Mutating an antibody Fv against MntR

The target is the bacterial transcriptional regulator MntR: MVRKVLTPNMEDYLEAIGSLSKVKKVVRVKDVAKKLGVKTSSVNNALARLSKGGLITHERYGYVELTPQGKALAREIEARHNTLIKFLREVLKISPQTAKEDACKMEHSISKQTFQKLKELVESLENNKK

The starting Fv, numbered sequentially along each chain, is: VH: EVQLQQSGAELVRAGSSVKMSCKASGYTITDYPMNWVKQRPGQGLEWIGYIWAEFGIIKYNEKFKGKTTLTVDKSSSTAYMQLRSLTSEDSAVYFCARREKVGASTELAYWGQGTTLTVSS VL: DISMTQGTSSLSARLGDRVTISCRASQDVKNLLNWYQQKPDGTVSLLIYYANKLQSGVPSRFSGSGSGTDYSLTISTLEQEDIATYFCQQSLKLPATFGGGTKLEIK

Folding the sequences together gives this model.
């Protein structure tokens, strides 16, 4: 089933490649396509764009790797994603599965200002629990 | 061919702000990170940060956070760097630079001619 | 931050000499090491990337070598237009950092 709600952005591609790299020694273009629910042609287009910033290497046909800077950015994206999950889980008491899906949608839709305020709120609650 | 044309020299008073420009031609400015580099007289080069407008990614050297704001205007194919609260330490030549399409490393293959900033008391 | 050290800030050599400029990183930069030339008029250009790969349009008399923390730029036969300041730069981690530069002069 093709994705119905959101087209993956470049951060989704970086996160997918990062996740796949944790469980596979070699990440293939079709692995990324399957994980994101998109055609391999869309993945190849996204990889070409990501390579312009030096975040991935695509030297072998059909394969992809994160560069050191790509890995660092993927970790930053994951941390932001986890902050939204934590907000939904701990503040709004949303179930784990719904929180994961909704965090992804929120990342696509909310402003940087809104995210920063959410992050401050989550961090404030963590500090108070100490 | 890729070319980066920077705005002219600036003479500015301490405490004020300045905004300099880097006009890109030969490619779509939003497709690649635009890097900025500082060179003080008789000193080496310092990386300030980059802006990759297509994805809204902005990275700053921690030393320049709070001092510097990077923006891009796609319609004019121009990148901007604003420096605030100027001091004599900000007197320098500032370059914009873009990486090459190939390779895994961040290499700055295309450089602007530099903009000289002089901060007076 | 990864610091980059060029042990020689100034170098004098004769036309036709073989010149080597060294660069040391504070940690292994995994060949993510570039060399730049800044001409006396201030223009900057990329010479070498990934430690030893020659940028398009750069004369073959330039070469790069090294690994780990120790890298070198070599000019096999020094020419008049090679009067410049040379900078190494690591691109493994942000912030990208440059060496202090080596000014090359003809004596």
């Amino acid at each position: 089933m093709v994705r119905k709600v959101l087209t993956p952005n470049m951060e989704d591609y970086l996160e997918a490649i990062g996740s796949l790299s944790k469980v596979k020694k070699v990440v293939r273009v079709k692995d990324v396509a399957k994980k994101l629910g998109v055609k391999t042609s869309s993945v190849n287009n996204a990889l070409a764009r990501l390579s312009k910033g030096g975040l991935i290497t695509h030297e072998r046909y059909g394969y992809v790797e994160l560069t050191p800077q790509g890995k660092a950015l993927a970790r930053e994206i994951e941390a932001r994603h986890n902050t939204l999950i934590k907000f939904l889980r701990e503040v709004l008491k949303i179930s784990p599965q719904t929180a994961k899906e909704d965090a992804c949608k929120m990342e696509h839709s909310i402003s940087k200002q809104t995210f920063q305020k959410l992050k401050e709120l989550v961090e404030s609650l963590e500090n108070n629990k100490k | 061919e890729v070319q980066l044309q920077q705005s002219g020299a600036e003479l500015v008073r301490a405490g004020s702000s300045v905004k300099m420009s880097c006009k890109a031609s030969g490619y779509t400015i939003t497709d690649y990170p635009m890097n900025w580099v500082k060179q003080r007289p008789g000193q080496g080069l310092e990386w300030i940060g980059y802006i990759w407008a297509e994805f809204g990614i902005i990275k700053y050297n921690e030393k320049f956070k709070g001092k510097t704001t990077l923006t891009v205007d796609k319609s004019s194919s121009t990148a901007y760097m604003q420096l605030r609260s100027l001091t004599s330490e900000d007197s320098a030549v500032y370059f914009c630079a873009r990486r090459e399409k190939v390779g895994a490393s961040t290499e700055l293959a295309y450089w602007g001619q530099g903009t000289t900033l002089t901060v007076s008391s | 931050d990864i610091s980059m050290t060029q042990g020689t800030s100034s170098l004098s050599a004769r036309l036709g000499d073989r010149v080597t400029i060294s660069c040391r990183a504070s940690q292994d930069v995994k060949n993510l090491l570039n060399w730049y030339q800044q001409k006396p008029d201030g223009t900057v250009s990329l010479l070498i990337y990934y430690a030893n790969k020659l940028q398009s349009g750069v004369p073959s008399r330039f070469s790069g070598s090294g690994s780990g923390t120790d890298y070198s730029l070599t000019i096999s036969t020094l020419e008049q237009e090679d009067i410049a300041t040379y900078f190494c730069q690591q691109s493994l981690k942000l912030p990208a950092t440059f060496g202090g530069g080596t000014k090359l002069e003809i004596k």

All structures and binding changes here are computed predictions, not laboratory measurements.

1. The first mutation is heavy Asp31Glu, in CDR-H1, where the aspartate forms a salt bridge with target Lys52. In terms of predicted binding, Asp31Glu is an improvement over the starting design. The glutamate keeps the same salt bridge, and its extra methylene may let the charges meet with less strain. This mutant becomes the incumbent, the best design so far, on which further mutations are made.

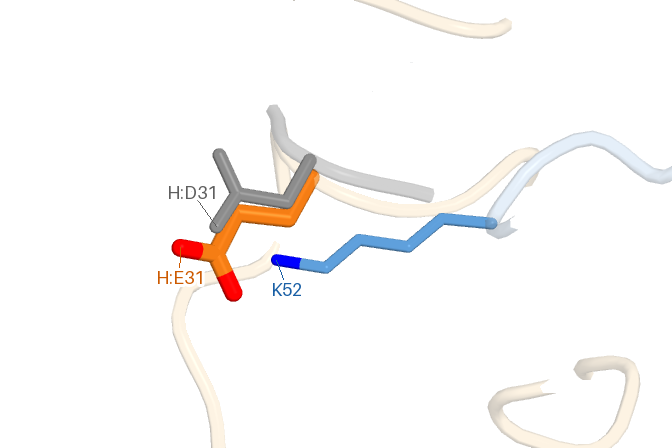
Heavy Asp31Glu is shown beside target Lys52, with the old side chain in gray, the new one in orange and the target residue in blue. Dashes in these pictures mark polar contacts in a single prediction; the text follows the consensus of the predictions, so the two can differ.

2. Next door, heavy Tyr32Arg replaces an aromatic ring that rests against the same target Lys52. Set against the incumbent, this mutant is predicted to bind far more weakly. No reliable bound structure emerges, so the reason has to be inferred from the old contact. The ring probably gives the lysine's long side chain a broad surface to lie on, which a flexible, charged residue would not supply. Tyr32 stays.

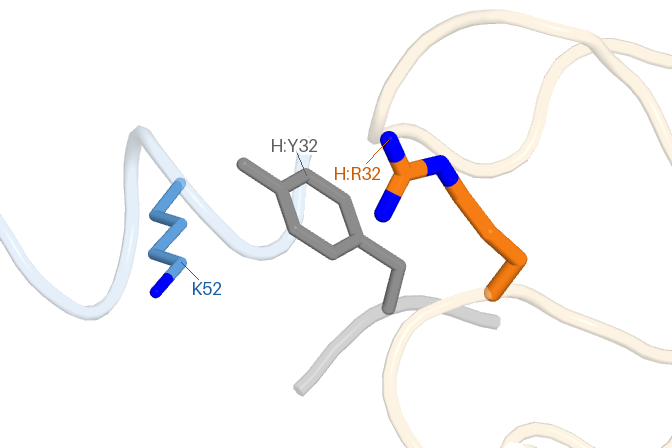
Heavy Tyr32Arg is shown with target Lys52.

3. In CDR-H3, heavy Arg99Met changes a residue that hydrogen-bonds to the backbone of target Ser51 and Lys52 and lies against target Gly53. Given Arg99Met, predicted binding drops steeply, and the mutation is discarded. The Fv can no longer be placed with confidence. These target residues close a helix, where backbone carbonyls are typically free to accept hydrogen bonds. Methionine has much of arginine's length but no side-chain donors, which likely explains the loss.

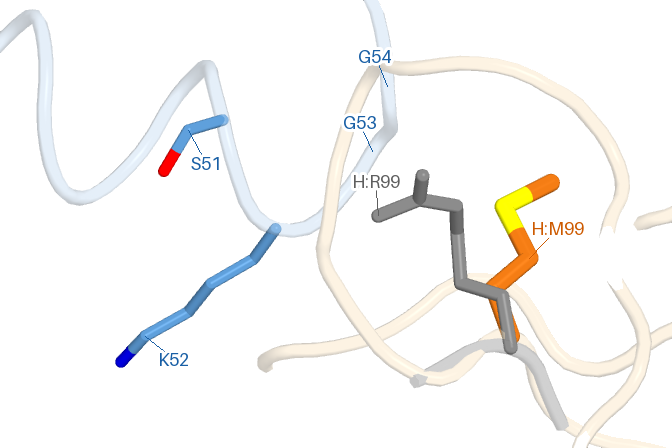
Heavy Arg99Met is overlaid on the incumbent's pose, with target Ser51, Lys52, Gly53 and Gly54.

4. Light Lys30Arg exchanges one positive residue for another at a CDR-L1 position with no consistent target contact. The Arg30 form is expected to grip the target about as tightly as the incumbent. The arginine grazes target Pro68, and elsewhere heavy Phe55 picks up a contact with target Leu50. Neither seems to add much, and the lysine is retained.

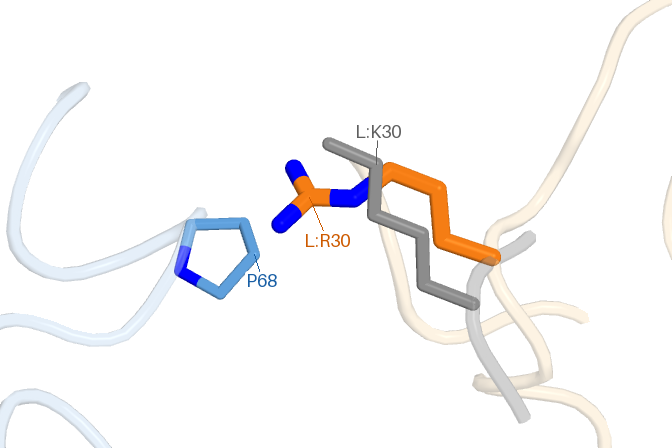
Light Lys30Arg is shown with target Pro68.

5. Heavy Tyr32Asp returns to the ring that lies along target Lys52, this time putting a negative charge in its place. For computed binding, this is a long step backward from the incumbent. The bound arrangement is too uncertain to show whether a salt bridge forms. Since both charges fare badly here, the position probably depends more on the ring's shape and packing than on electrostatics, and the tyrosine is kept.

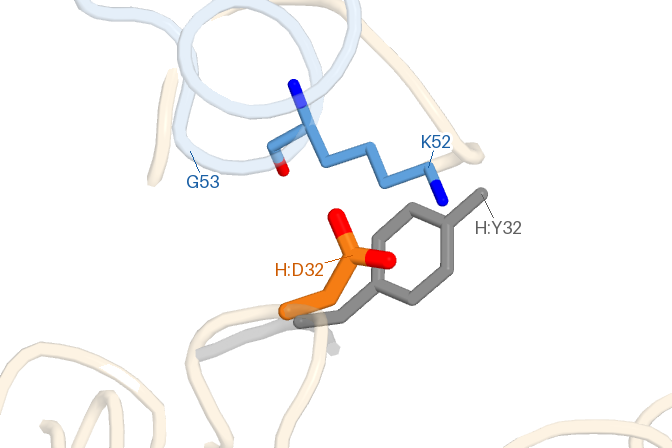
Heavy Tyr32Asp is overlaid on the incumbent's pose, with target Lys52 and Gly53.

6. Heavy Pro33Ala alters the CDR-H1 residue that sits against target Gly53. Compared with the incumbent, the mutant is predicted to bind much more weakly, and it yields no trustworthy pose. Glycine has no side chain, so a partner must fit closely against its backbone. Proline may supply that fit while also stiffening the loop, and alanine would weaken both effects. Pro33 remains.

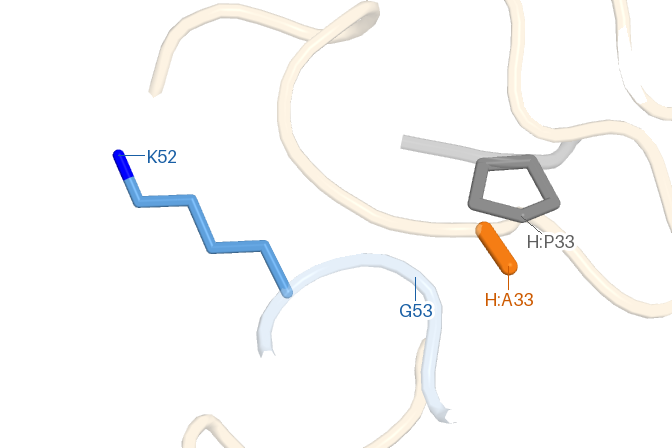
Heavy Pro33Ala is shown with target Lys52 and Gly53.

7. In CDR-L3, light Leu94Lys replaces a leucine that leans on target Gln69. With this mutation, modelled binding falls sharply, so the leucine stays. The mutant has no dependable pose from which to read new contacts. A plausible reason is that a branched, nonpolar side chain fits against the glutamine, whereas lysine brings a charge that is costly to shield from water.

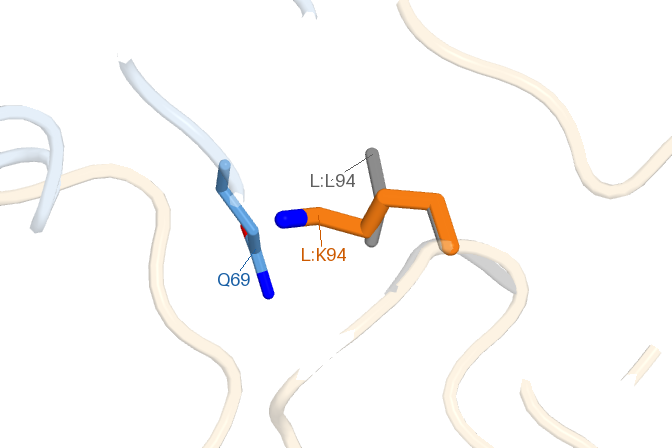
Light Leu94Lys is overlaid on the incumbent's pose, with target Gln69.

8. Heavy Gly56Asp adds a side chain at a CDR-H2 position that has no lasting contact with the target. The Asp56 form is predicted to hold the target about as firmly as the incumbent. A backbone hydrogen bond to target Lys112 appears, but it may do little more than replace bonds to water. The mutation is not carried forward.

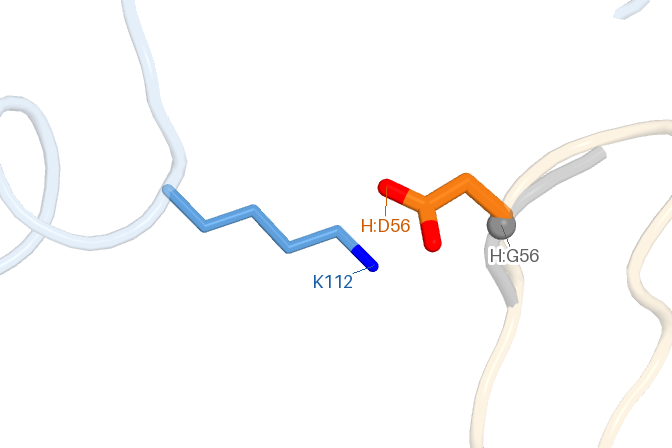
Heavy Gly56Asp is shown with target Lys112.

9. Heavy Ile58Thr puts a smaller, polar residue at another CDR-H2 position that does not steadily engage the target. In predicted binding, it is neither a clear gain nor a clear loss. The threonine only brushes target Lys112, which suggests that this position lies at the margin of the interface. The incumbent stands.

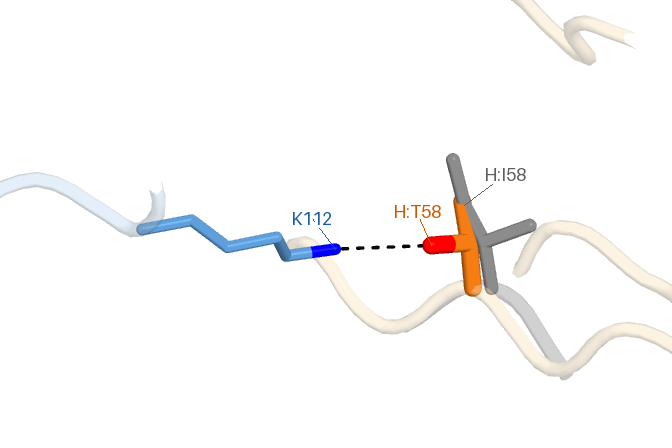
Heavy Ile58Thr is shown with target Lys112.

10. Heavy Gly103Asn changes a CDR-H3 glycine that makes only faint contact with target Ile56. Mutant and incumbent are predicted to bind about equally. The pose shifts, the asparagine skims target Thr57, and heavy Val102 settles against target Ser51. The rearrangement appears to trade one fit for a comparable one, and the glycine is kept.

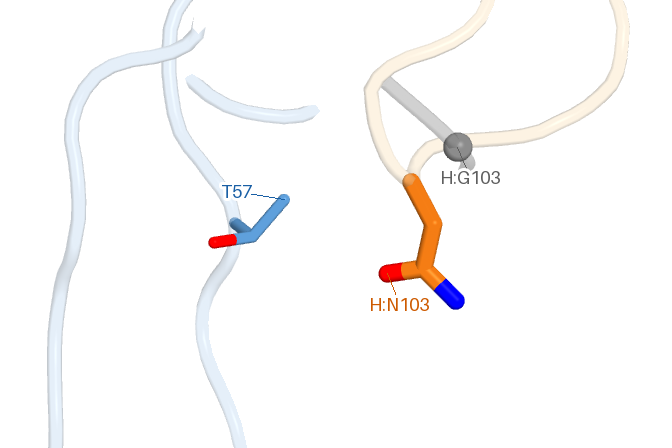
Heavy Gly103Asn is shown with target Thr57.

11. Heavy Arg99Ala shortens the side chain that bonds to the backbone of target Ser51 and Lys52 and covers target Gly53. Given Arg99Ala, computed binding drops far below that of the incumbent, and no convincing complex is found. Alanine removes both bulk and hydrogen-bond donors. Because the bulkier methionine also fares badly, the guanidinium group is probably what matters. Arg99 stays.

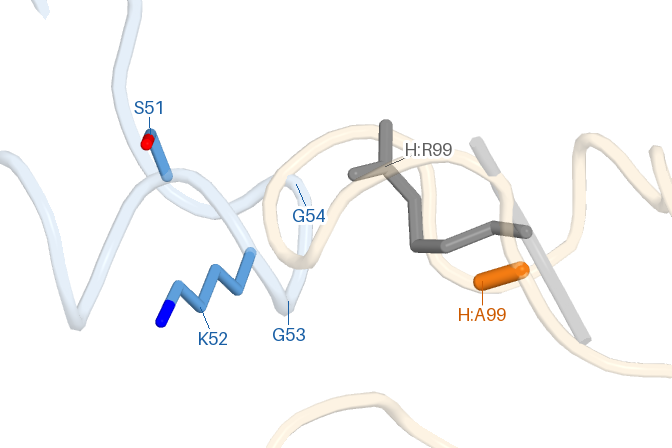
Heavy Arg99Ala is overlaid on the incumbent's pose, with target Ser51, Lys52, Gly53 and Gly54.

12. Light Leu92Tyr places an aromatic ring where a CDR-L3 leucine meets target Pro68. The Tyr92 form is expected to grip the target about as tightly as the incumbent. Tyrosine rests on the same proline, so either side chain seems to offer enough nonpolar surface for this contact. With no clear gain, the leucine remains.

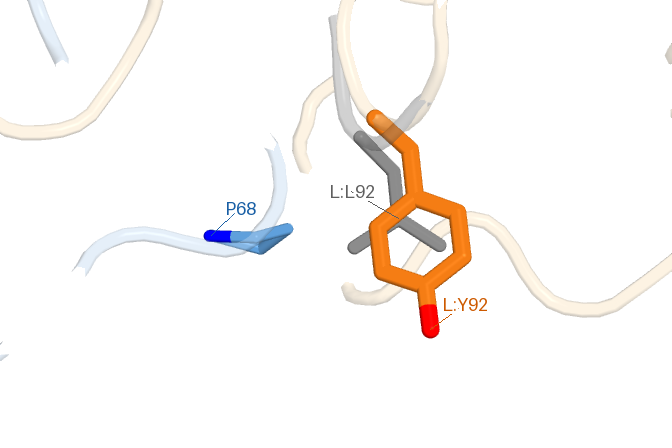
Light Leu92Tyr is shown with target Pro68.

13. Heavy Lys101Tyr replaces a CDR-H3 lysine that just reaches target Ser51. In terms of predicted binding, this is a large step backward, and the incumbent is unchanged. Yet the tyrosine lies against both target Ser51 and Lys52, so the contacts do not explain the result. Fuller contact at one residue need not mean a better interface.

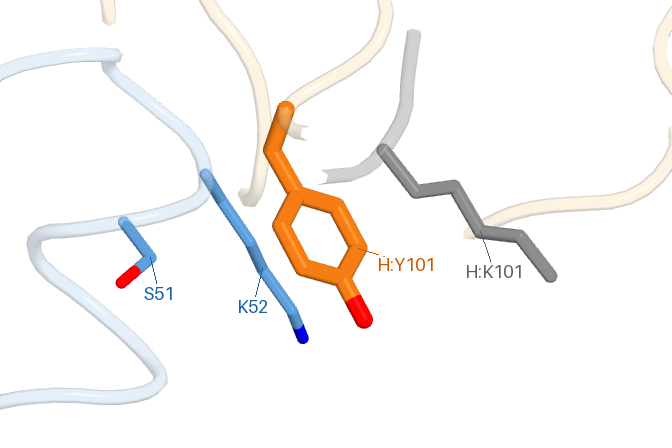
Heavy Lys101Tyr is shown with target Ser51 and Lys52.

14. Heavy Ile57Leu swaps isomers in CDR-H2, where the isoleucine makes a glancing contact with target Leu73. Set against the incumbent, the mutant is predicted to bind more tightly. The leucine now nestles against target Met10. Moving the branch point outward by one carbon probably lets it fit better against this methionine, which heavy Phe55 also touches. The mutant, carrying heavy Asp31Glu + Ile57Leu, becomes the incumbent.

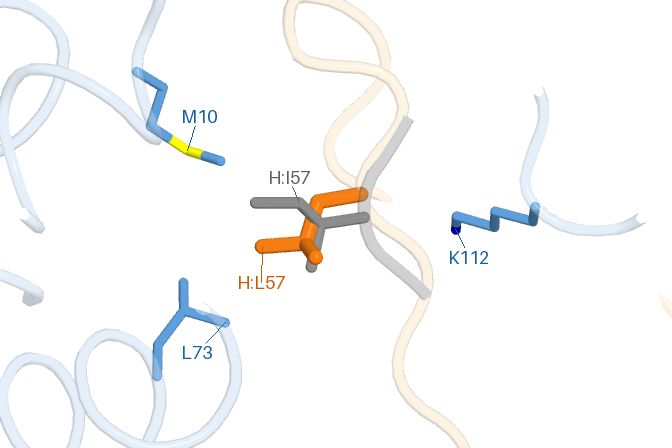
Heavy Ile57Leu is shown with target Met10, Leu73 and Lys112.

15. Heavy Glu54Asp shortens the CDR-H2 residue that forms a salt bridge with target Arg49. Given Glu54Asp, predicted binding stays roughly level. The aspartate hardly reaches the arginine and the salt bridge is lost, which suggests that this ion pair contributes little, or that a nearby negative charge is enough. Glu54 is retained.

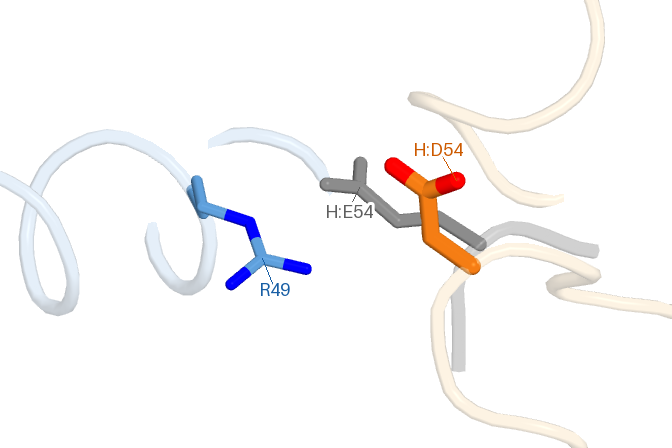
Heavy Glu54Asp is shown with target Arg49.

The best design overall is heavy Asp31Glu + Ile57Leu, with the light chain unchanged. It is predicted to bind better than the starting Fv, and its interface is modelled with moderate confidence. Its sequence is: VH: EVQLQQSGAELVRAGSSVKMSCKASGYTITEYPMNWVKQRPGQGLEWIGYIWAEFGLIKYNEKFKGKTTLTVDKSSSTAYMQLRSLTSEDSAVYFCARREKVGASTELAYWGQGTTLTVSS VL: DISMTQGTSSLSARLGDRVTISCRASQDVKNLLNWYQQKPDGTVSLLIYYANKLQSGVPSRFSGSGSGTDYSLTISTLEQEDIATYFCQQSLKLPATFGGGTKLEIK

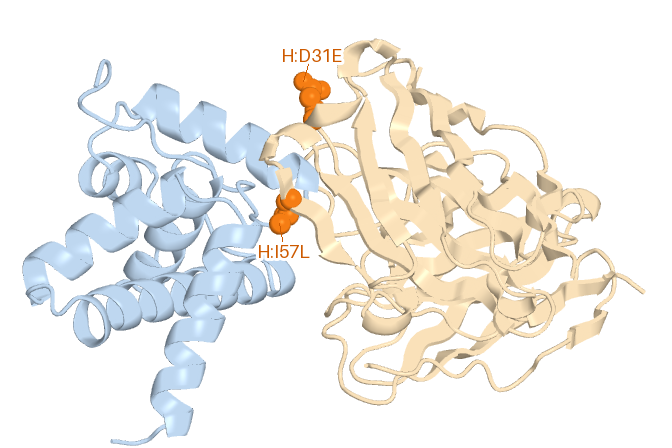
The whole final complex is shown with the target in pale blue, the binder in pale orange and the side chains changed by heavy Asp31Glu + Ile57Leu as orange spheres.

What this target wants, as far as the predictions go, is a close fit around the helix end at its Ser51, Lys52 and Gly53. They favor arginine at heavy 99 to bond to the backbone, proline at heavy 33 against the glycine, and both a tyrosine ring at heavy 32 and the longer acid, glutamate, at heavy 31 to meet the lysine. They also favor leucine at heavy 57 against target Met10 and at light 94 against target Gln69. The aromatic contacts of heavy Trp52 and Phe55 around target Leu50, and the salt bridge from heavy Lys59 to target Glu76, belong to the modelled interface but are untested by mutation.

The predictions argue against a charge at heavy 32, lysine at light 94, alanine at heavy 33, tyrosine at heavy 101, and removing the donors at heavy 99. Heavy 54, 56, 58 and 103 and light 30 and 92 each tolerate the one substitution tried, without benefit. Both predicted gains come from keeping a side chain's chemistry while adjusting its reach or shape.